A glutamine projecting from a helix was the most distinctive residue of the site on the target, a putative response regulator. In the starting model, an antibody Fv held it through hydrogen bonds from both side chain and backbone. All structures and effects on binding described here were computed, not measured, and may be mistaken.

Target sequence: MSAVVASRQQILLVDDEEDALVELAESLGNEGFVCFCATSVTDALQELTLHPDIGLVITDLRMPEESGISLIKRLREHTSRQHLPVIVMSGHAEMDDVSDMLRLQVLDLFRKPIYLVRLIDTLNNLFPRA

Starting Fv: VH: QVQLQESGPGLVKPSETLSLTCTVSGFSIDGGLWHWVRQAPGKGLEWLGVISLNGITNYNTPFTSRLTISVDTSKNQFSLKLSSVTAADTAVYYCARYFTPSNIHWGQGTLVTVSS VL: EIVLTQSPDFQSVTPKEKVTITCRASQSVNSWLHWYQQKPDQSPKLLIKHASTLESGIPSRFSGSGSGTDFTLTINSLEAEDAATYYCQQLSYYPFTFGQGTKLEIK

Folding the sequences together gives this model.
């Protein structure tokens, strides 16, 4: 019998760079979070379908074919996902999109390179340990 | 780069438990979903189940009472146990990493024969 | 569970011919269908992902099309190395089921 300890919040990590996803997933996994990974908006939407208990999306803005902004817009238009919390990761060249982020109701914006201590602190405040 | 290698006994007696381990190298076991698939001799591929790092599983319906998939992050391994086996469970067993639904790596496969 | 039915089960073909393999799903899988190639004693090799996207390193003679319930894998100028068994797999919902396979032989 799988006596799995009640897991911390399931989180979807979206970034077109696989190595960055693995590193972030390892760091958040060490804090007890359950991470799912996507390298595109198409994969991200499918992960949300397959894993309905995902309660946070952390997404990069720059991705091939569709941006992280496009992902957020699709979520806000979806009847069951419109309130899903989103945290955005952005580089310097993307800072001009801050007003768009506020309009899309994102929870927070983290500038790359990601300062993990601050991200983990933010997640712990959002999803306190039981 | 990513290498998955199945290991375990190649012969299992009927009514006993089939036990396999998948050892992962080249990538961390974190950040992916870990699947088992089997293929009986001369037959097609059959999906068995999946496990996440924190132990969340989904098993194919015919196997829900007999199948256990588990993970050991300290050894970078995940494993399969199939109880009460019969000759119908003779197959090549593959482990597979689904980093995303579009990013899949397969193990080399290992034959397990169920015979008295 | 979603049942995938492939056609044909078996086909013997000459090199340079166009080959078409179909996969029909018992309910819509949207575009979440992959095609694999498997040669004897080898693991499955991903050819086409998400119905129509060619996997890196796969020759352009392979293509995929379809959505919903009806999908097609096409090999546009068969080469001898394409002799293998081909499987579709849906990834729209768990369990991730496979088609029964299509075996291609070269004359």
């Amino acid at each position: 019998m799988s006596a799995v300890v009640a897991s911390r919040q399931q989180i979807l990590l979206v970034d077109d760079e696989e190595d960055a996803l693995v590193e972030l997933a390892e760091s958040l996994g060490n804090e007890g979070f359950v991470c799912f990974c996507a390298t595109s908006v198409t994969d991200a939407l499918q992960e949300l379908t397959l894993h309905p208990d995902i309660g946070l999306v952390i997404t990069d803005l720059r991705m091939p074919e569709e941006s992280g902004i496009s992902l957020i817009k699709r979520l806000r238009e979806h009847t069951s996902r419109q309130h899903l919390p989103v945290i955005v990761m952005s580089g310097h060249a993307e800072m001009d999109d801050v007003s768009d982020m506020l309009r899309l109701q994102v929870l927070d914006l983290f500038r790359k390179p990601i300062y993990l201590v601050r991200l983990i602190d933010t997640l712990n405040n959002l999803f306190p340990r039981a | 780069q990513v290498q998955l290698q199945e290991s375990g006994p190649g012969l299992v007696k009927p009514s006993e438990t089939l036990s396999l381990t998948c050892t992962v190298s080249g990538f961390s076991i974190d950040g992916g979903l870990w699947h088992w698939v089997r293929q009986a001799p001369g037959k097609g591929l059959e999906w068995l189940g999946v496990i996440s790092l924190n132990g969340i599983t989904n098993y194919n319906t015919p196997f829900t009472s007999r199948l256990t998939i588990s993970v050991d992050t300290s050894k970078n391994q995940f494993s399969l146990k199939l109880s009460s086996v019969t000759a119908a469970d003779t197959a090549v067993y593959y482990c597979a990493r689904y980093f995303t639904p579009s990013n899949i790596h397969w193990g080399q496969g290992t034959l397990v024969t169920v015979s008295s | 569970e979603i049942v995938l039915t492939q056609s044909p089960d078996f086909q013997s073909v000459t090199p340079k011919e166009k080959v078409t393999i179909t996969c029909r799903a018992s309910q819509s899988v949207n575009s979440w269908l992959h095609w694999y190639q498997q040669k004897p004693d080898q693991s499955p090799k991903l050819l086409i992902k998400h119905a129509s996207t060619l996997e890196s390193g796969i020759p352009s003679r392979f293509s995929g099309s379809g959505s919903g319930t009806d999908f097609t894998l096409t090999i546009n100028s068969l080469e001898a190395e394409d002799a293998a068994t081909y499987y579709c797999q849906q990834l729209s919902y768990y369990p991730f089921t496979f088609g029964q396979g299509t075996k291609l032989e070269i004359k």

Binder residues carry the prefix HC (heavy chain) or LC (light chain), and residues without a prefix belong to the target. Numbering is sequential along each chain and follows no antibody scheme.

The glutamine, Q46, shared its helix with T42, D43, E47, T49 and L50, and this surface was covered by the LC loops and part of CDR-H3. The HC also reached a strand containing V34 to A38 and another helix bearing E18, V22 and E26. Each round was built on and compared with the template, the best design up to that point.

Round 1 combined HC N54→Q with LC F96→W and gave a large predicted loss. In the template, HC N54 in CDR-H2 had hydrogen-bonded to target S7 and lain against S7 and V34, while LC F96 in CDR-L3 had rested on L50. The variant could not be placed on the target with confidence. Both substitutions added bulk, so crowding was plausible at either site, but this round could not separate them.

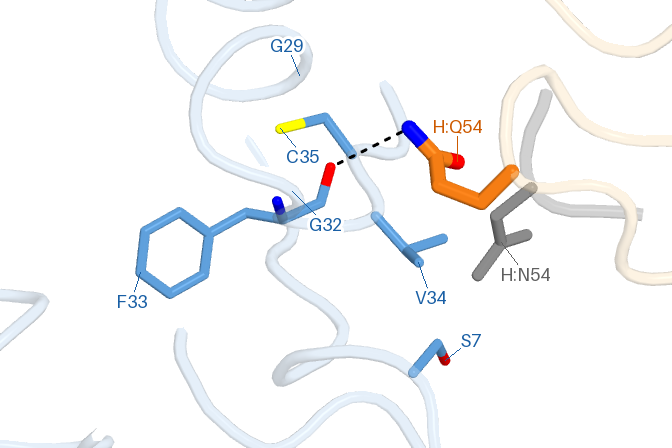
HC N54→Q near target S7 and V34, with the old side chain in gray, the new one in orange and target residues in blue. These views use one predicted model apiece and draw its polar contacts as dashes; the description keeps to bonds found in a majority of the models.

In round 2, LC Y94→A was strongly disfavored by the calculation. This CDR-L3 tyrosine had covered target L50 and H51, where the helix gives way to a loop. No reliable binding geometry was obtained with alanine, whose methyl group probably could not replace the surface supplied by the aromatic ring.

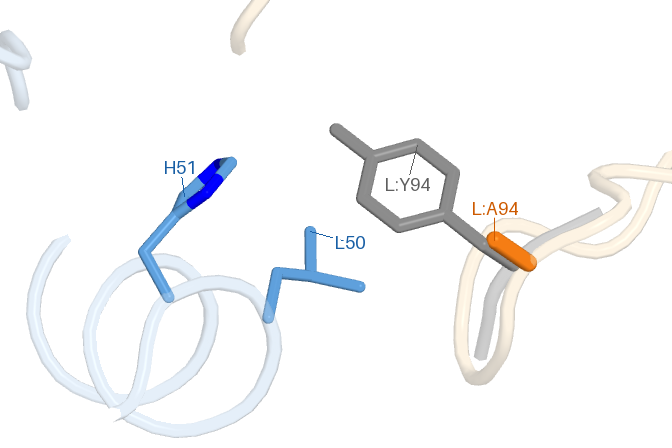
LC Y94→A beside target L50 and H51, overlaid on the template pose.

Round 3 introduced HC P101→Y and HC N103→M, and predicted affinity fell sharply. Within CDR-H3, the proline had fitted against target D43, Q46 and E47, and the asparagine had hydrogen-bonded to E18. The new complex was too uncertain to interpret. Tyrosine needs far more room than proline, and the methionine side chain cannot donate a hydrogen bond to a carboxylate, so either could have been responsible.

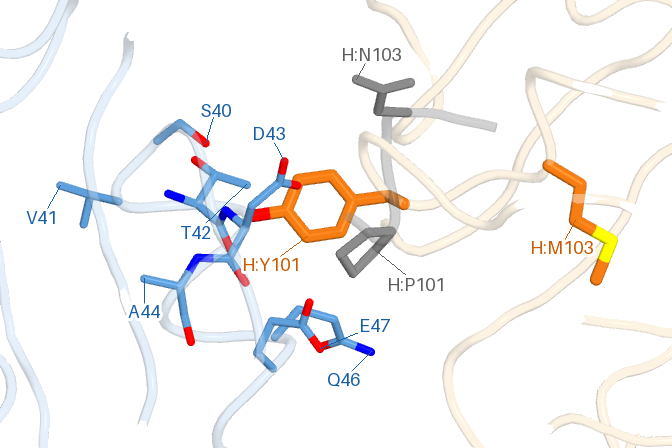
HC P101→Y and HC N103→M on the template pose, with target D43, Q46 and E47.

With HC R97→N in round 4, computed binding went down steeply. The arginine, at the base of CDR-H3, had only grazed target V22, yet the asparagine variant had no dependable placement. So marginal a contact did not explain the result. The arginine may have supported the shape of the loop or complemented the acidic character of the site.

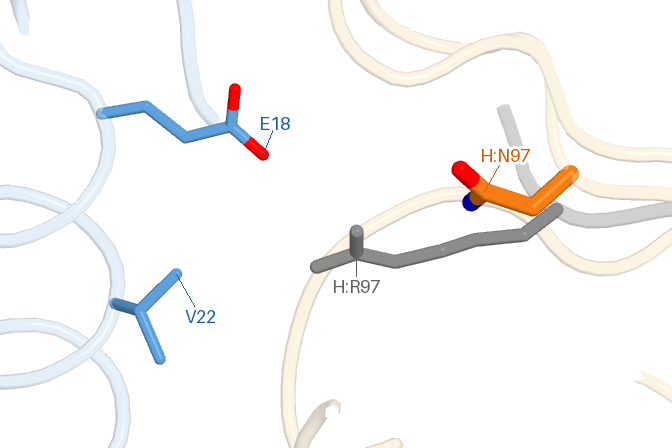
HC R97→N near target E18 and V22, superposed on the template pose.

Round 5 paired HC P101→G with LC W32→Y, and the modelled interaction became much weaker. LC W32 in CDR-L1 had spread across target T42, D43 and Q46 and hydrogen-bonded to Q46, sharing this part of the helix with HC P101. Contacts could not be assigned for the variant. Glycine may have loosened CDR-H3 and the smaller ring may have covered less of the helix, though the pair alone did not show which mattered.

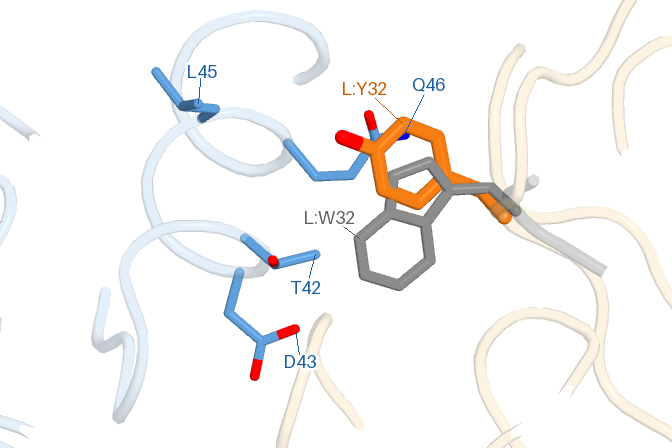
LC W32→Y with target T42, D43 and Q46, overlaid on the template pose.

In round 6, LC F96→W was made alone and produced a large predicted loss. The phenylalanine had contacted target L50, whereas the tryptophan variant did not settle into a credible complex. The larger indole probably did not fit the space beside that leucine. This substitution was thus sufficient for a loss like that of round 1, leaving the effect of HC N54→Q unknown.

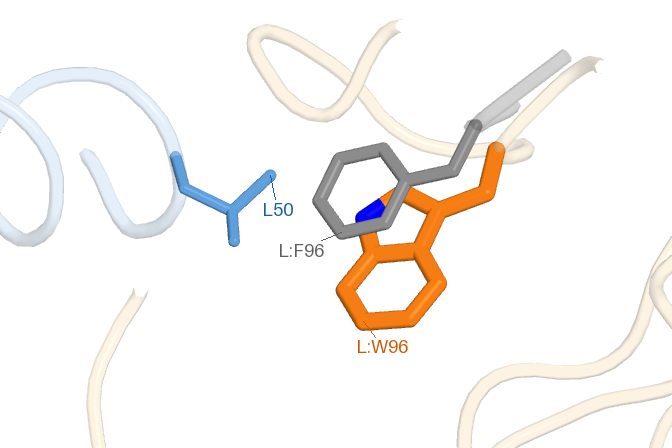
LC F96→W next to target L50.

The substitutions of round 7, HC P101→H and LC S92→W, were heavily disfavored by the calculation. The proline had sat against target D43, Q46 and E47, and the backbone of LC S92 had hydrogen-bonded to Q46. The variant's position was unresolved. Bulky rings arriving from both chains may have obstructed the approach to Q46, but neither was tested alone.

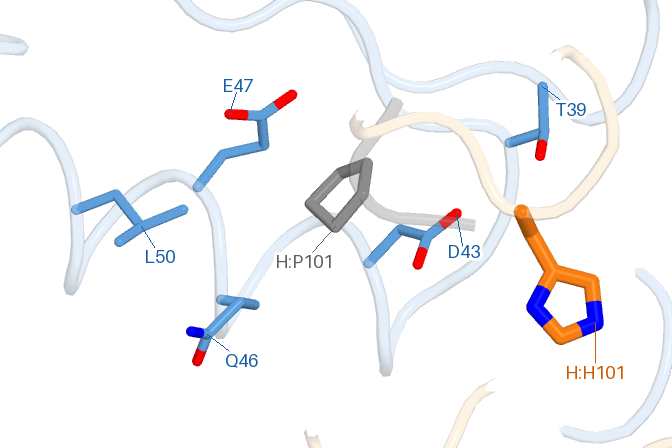
HC P101→H on the template pose, with target D43, Q46 and E47.

Round 8 tested LC S92→R, and predicted affinity fell. The serine's bond to target Q46 had come from its main chain, which arginine could in principle also provide, so that contact did not account for the loss. No trustworthy model of the new interface was available, although a long, charged side chain might have disturbed the seating of CDR-L3.

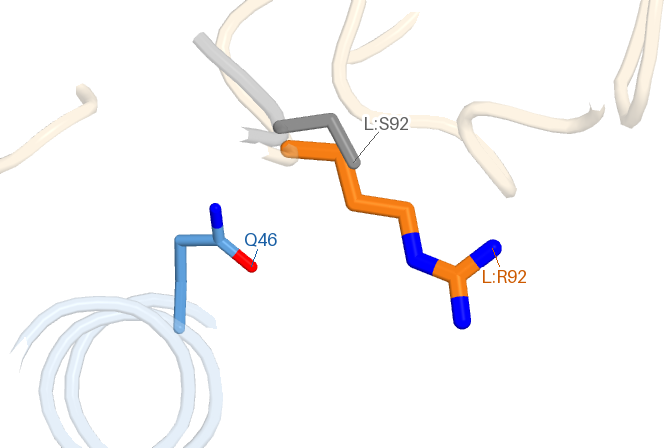
LC S92→R beside target Q46.

When LC W32→Y was made by itself in round 9, computed binding went down. Tyrosine still touched target Q46 but lacked the tryptophan's hydrogen bond to it and its packing against T42 and D43. The backbone bond from LC S92 to Q46 and the contact of HC D30 with E26 also disappeared. The indole therefore seemed to provide both breadth and a well-placed donor. The loss was smaller than in round 5, suggesting that HC P101→G had added a cost there.

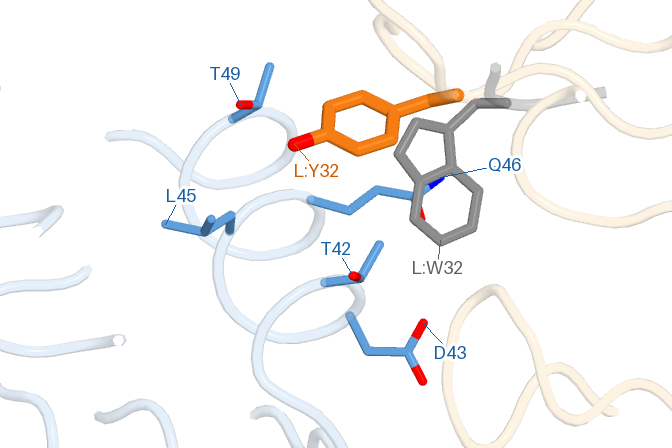
LC W32→Y facing target T42, D43 and Q46.

Round 10 brought together HC F99→E and LC S92→G, for a large predicted loss. HC F99 had occupied a mostly nonpolar patch formed by target L21, V22 and C37, with E18 alongside, while LC S92 had bonded to Q46. The variant yielded no convincing complex. A carboxylate would be expected to suit neither that patch nor the neighboring acid, and glycine could have made CDR-L3 more mobile, but their contributions were not separated.

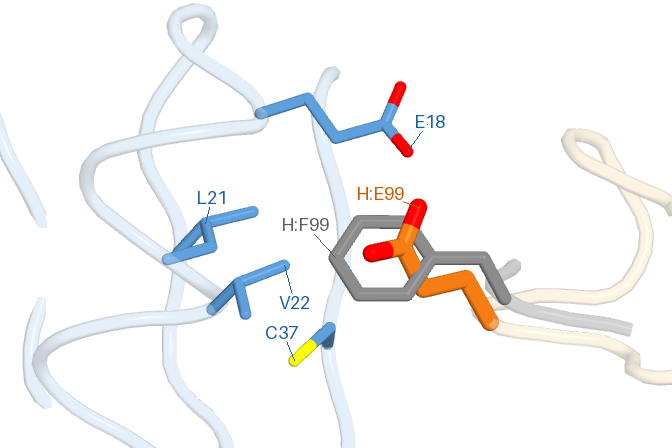
HC F99→E among target E18, L21, V22 and C37, superposed on the template pose.

In round 11, HC D30→S was favored by the calculation. The CDR-H1 aspartate had pressed against target E26, bringing like charges close together. Serine kept the contact without the charge, and relief of that repulsion was the likely source of the gain, which came despite the loss of a hydrogen bond between HC S28 and E26. This variant became the template.

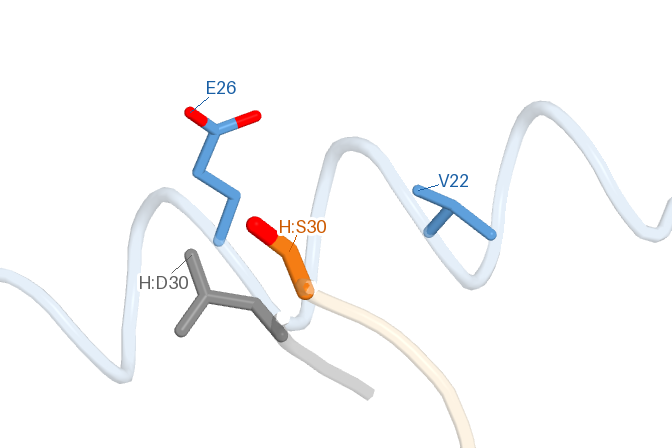
HC D30→S near target V22 and E26.

Round 12 added HC F99→L and HC S102→T, and predicted affinity rose. Leucine retained the contacts with target E18, V22 and C37 but no longer reached L21. Threonine preserved the serine's hydrogen bond to D43 and also packed against that residue, presumably helped by its extra methyl group. Elsewhere, HC S30 gained a contact with A25. The pair may have let the HC sit more snugly, although neither substitution could be credited individually. Both were carried forward with HC D30→S in the new template.

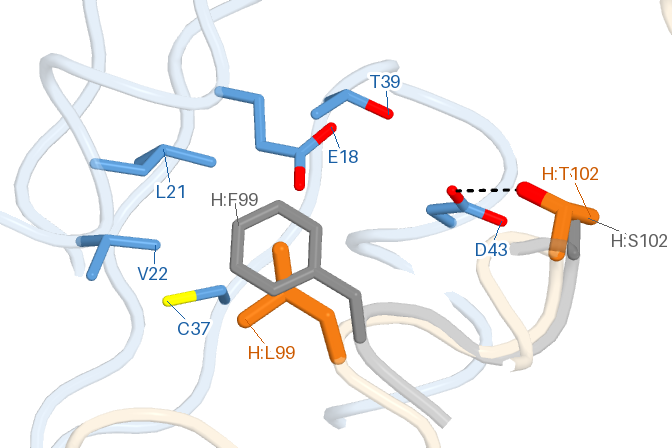
HC F99→L and HC S102→T with target E18, L21, V22, C37 and D43.

With LC L91→T and LC Y94→V in round 13, the modelled interaction got far weaker. The backbone of LC L91 had hydrogen-bonded to target Q46, and LC Y94 had lain over L50 and H51. The arrangement of the variant was uncertain. Removal of the tyrosine ring was a plausible cause, in line with round 2, but the β-branched threonine could also have altered the loop.

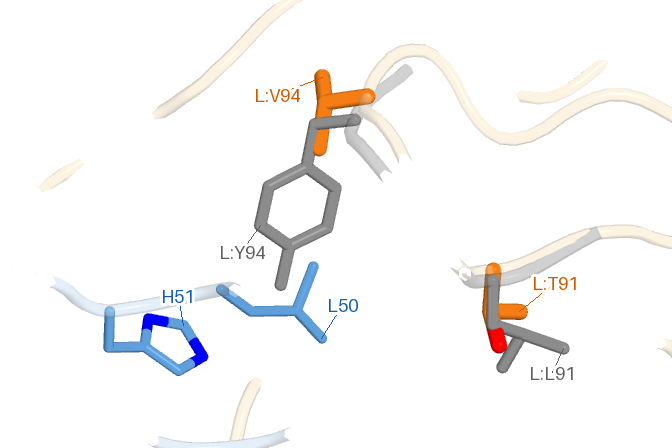
LC Y94→V and LC L91→T with target L50 and H51, overlaid on the template pose.

Round 14 combined LC W32→Y with LC Y93→F, and computed binding dropped sharply. In this template, the tryptophan had touched target T42 and Q46 and hydrogen-bonded to the latter, while LC Y93 had leaned on T49. No new contacts could be read with confidence. The loss exceeded that for LC W32→Y in round 9, hinting at a role for the LC Y93 hydroxyl, although the templates differed.

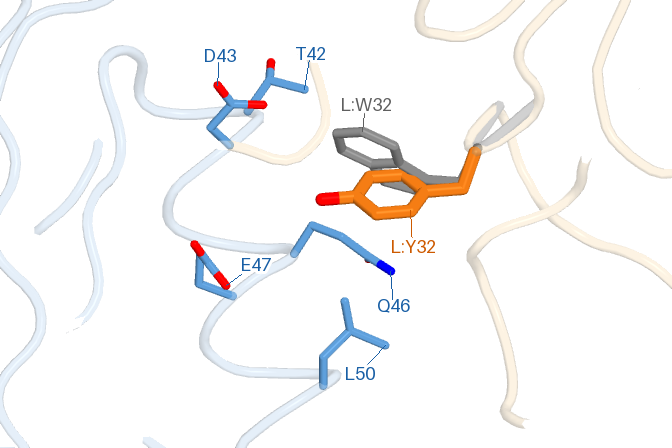
LC W32→Y on the template pose, beside target T42, D43 and Q46.

In round 15, HC L33→Y and the reversion HC T102→S gave a large predicted loss. HC L33 had nestled against target F36 and H51, and HC T102 had both bonded to and packed against D43. The variant could not be positioned reliably. Because serine at HC 102 had supported a defined complex in earlier templates, the larger, more polar tyrosine was the likelier cause, though it was not isolated.

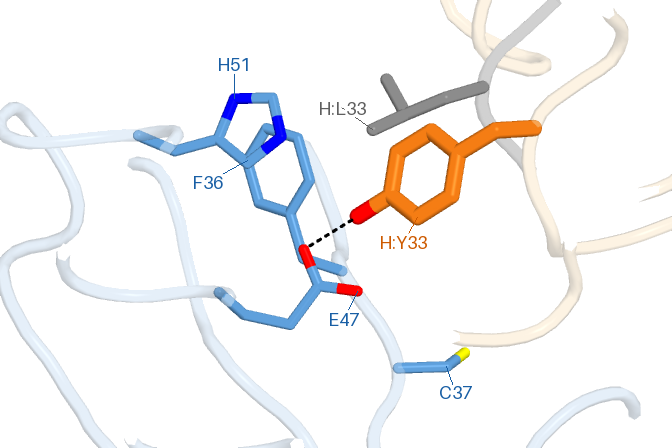
HC L33→Y near target F36 and H51.

Round 16 introduced HC G31→P and LC S92→D, and the modelled interaction became weaker. The glycine had only skimmed target A25, C35, F36 and C37, whereas proline packed against V22, A25 and E26. HC S30 lost its contact with A25, and LC D92 kept the backbone bond to Q46. The added packing thus brought no net benefit. Proline may have shifted CDR-H1, or the aspartate may have been poorly suited to an already acidic helix.

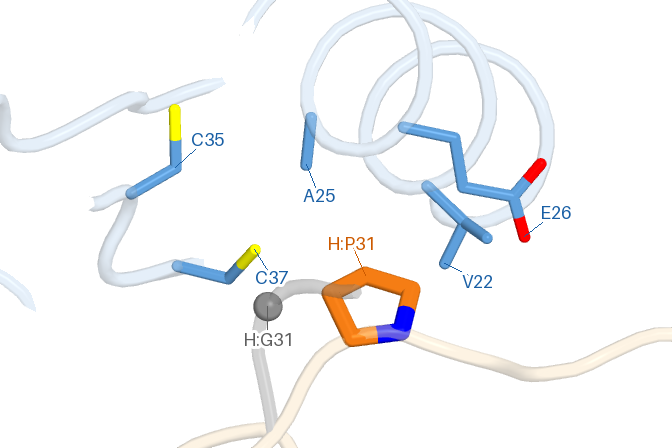
HC G31→P alongside target V22, A25 and E26.

In round 17, the reversion HC L99→F together with LC W32→F was strongly disfavored by the calculation. The leucine had contacted target E18, V22 and C37, and the tryptophan T42 and Q46, but the variant gave no well-defined complex. Phenylalanine at HC 99 had been accommodated in the starting design. At LC 32, its side chain could offer no hydrogen bond to Q46, making that substitution a plausible but unproven source of much of the loss.

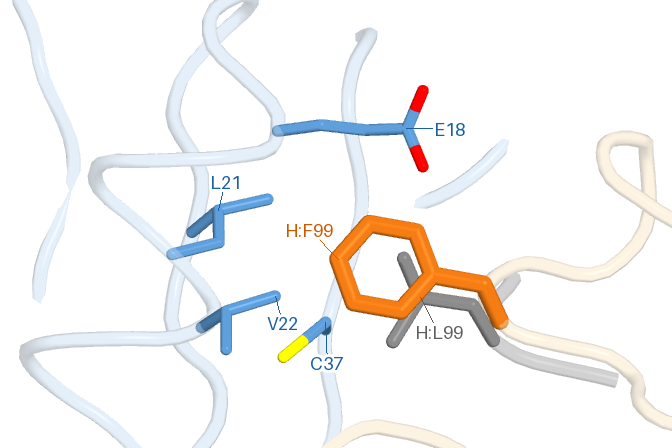
HC L99→F among target E18, L21, V22 and C37.

The best design overall was that of round 12, carrying HC D30→S, HC F99→L and HC S102→T with an unchanged LC. It showed a large predicted gain over the start, and its interface was modelled with confidence.

Final Fv: VH: QVQLQESGPGLVKPSETLSLTCTVSGFSISGGLWHWVRQAPGKGLEWLGVISLNGITNYNTPFTSRLTISVDTSKNQFSLKLSSVTAADTAVYYCARYLTPTNIHWGQGTLVTVSS VL: EIVLTQSPDFQSVTPKEKVTITCRASQSVNSWLHWYQQKPDQSPKLLIKHASTLESGIPSRFSGSGSGTDFTLTINSLEAEDAATYYCQQLSYYPFTFGQGTKLEIK

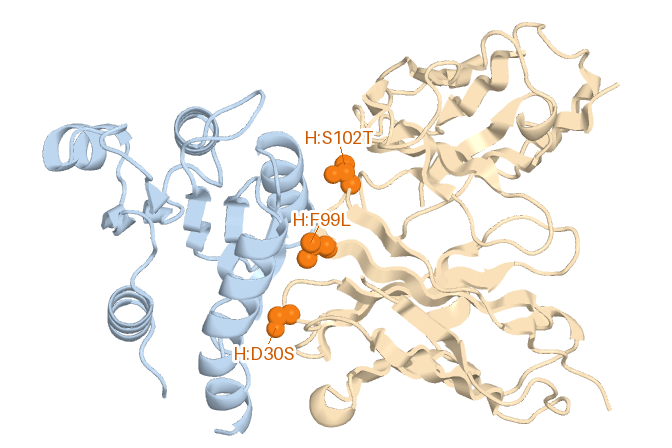
The whole final complex, with the target in pale blue, the binder in pale orange and the side chains that differ from the start as orange spheres.

Taken together, the predictions favored a binder that engaged target Q46 with a tryptophan at LC 32 and the backbone of LC 91 and LC 92, with serine preferred at the latter. Further along, they favored aromatic cover of T49, L50 and H51 by LC Y93, LC Y94 and LC F96. In CDR-H3, the preferred arrangement had threonine hydroxyls at HC 100 and HC 102 bonding to D43, a proline between them, and the amide of HC N103 bonding to E18, with HC R97 retained despite its scant contact. Leucines at HC 99 and HC 33 met the nonpolar surface around V22, C37 and F36, and a small neutral residue at HC 30 suited E26.

The calculation disfavored an acid beside E26, a smaller ring at LC 32, loss of the ring at LC 94, a larger ring at LC 96 and arginine at LC 92. On the weaker evidence of paired substitutions, it also argued against replacing HC P101, placing an acid at HC 99 or enlarging HC L33.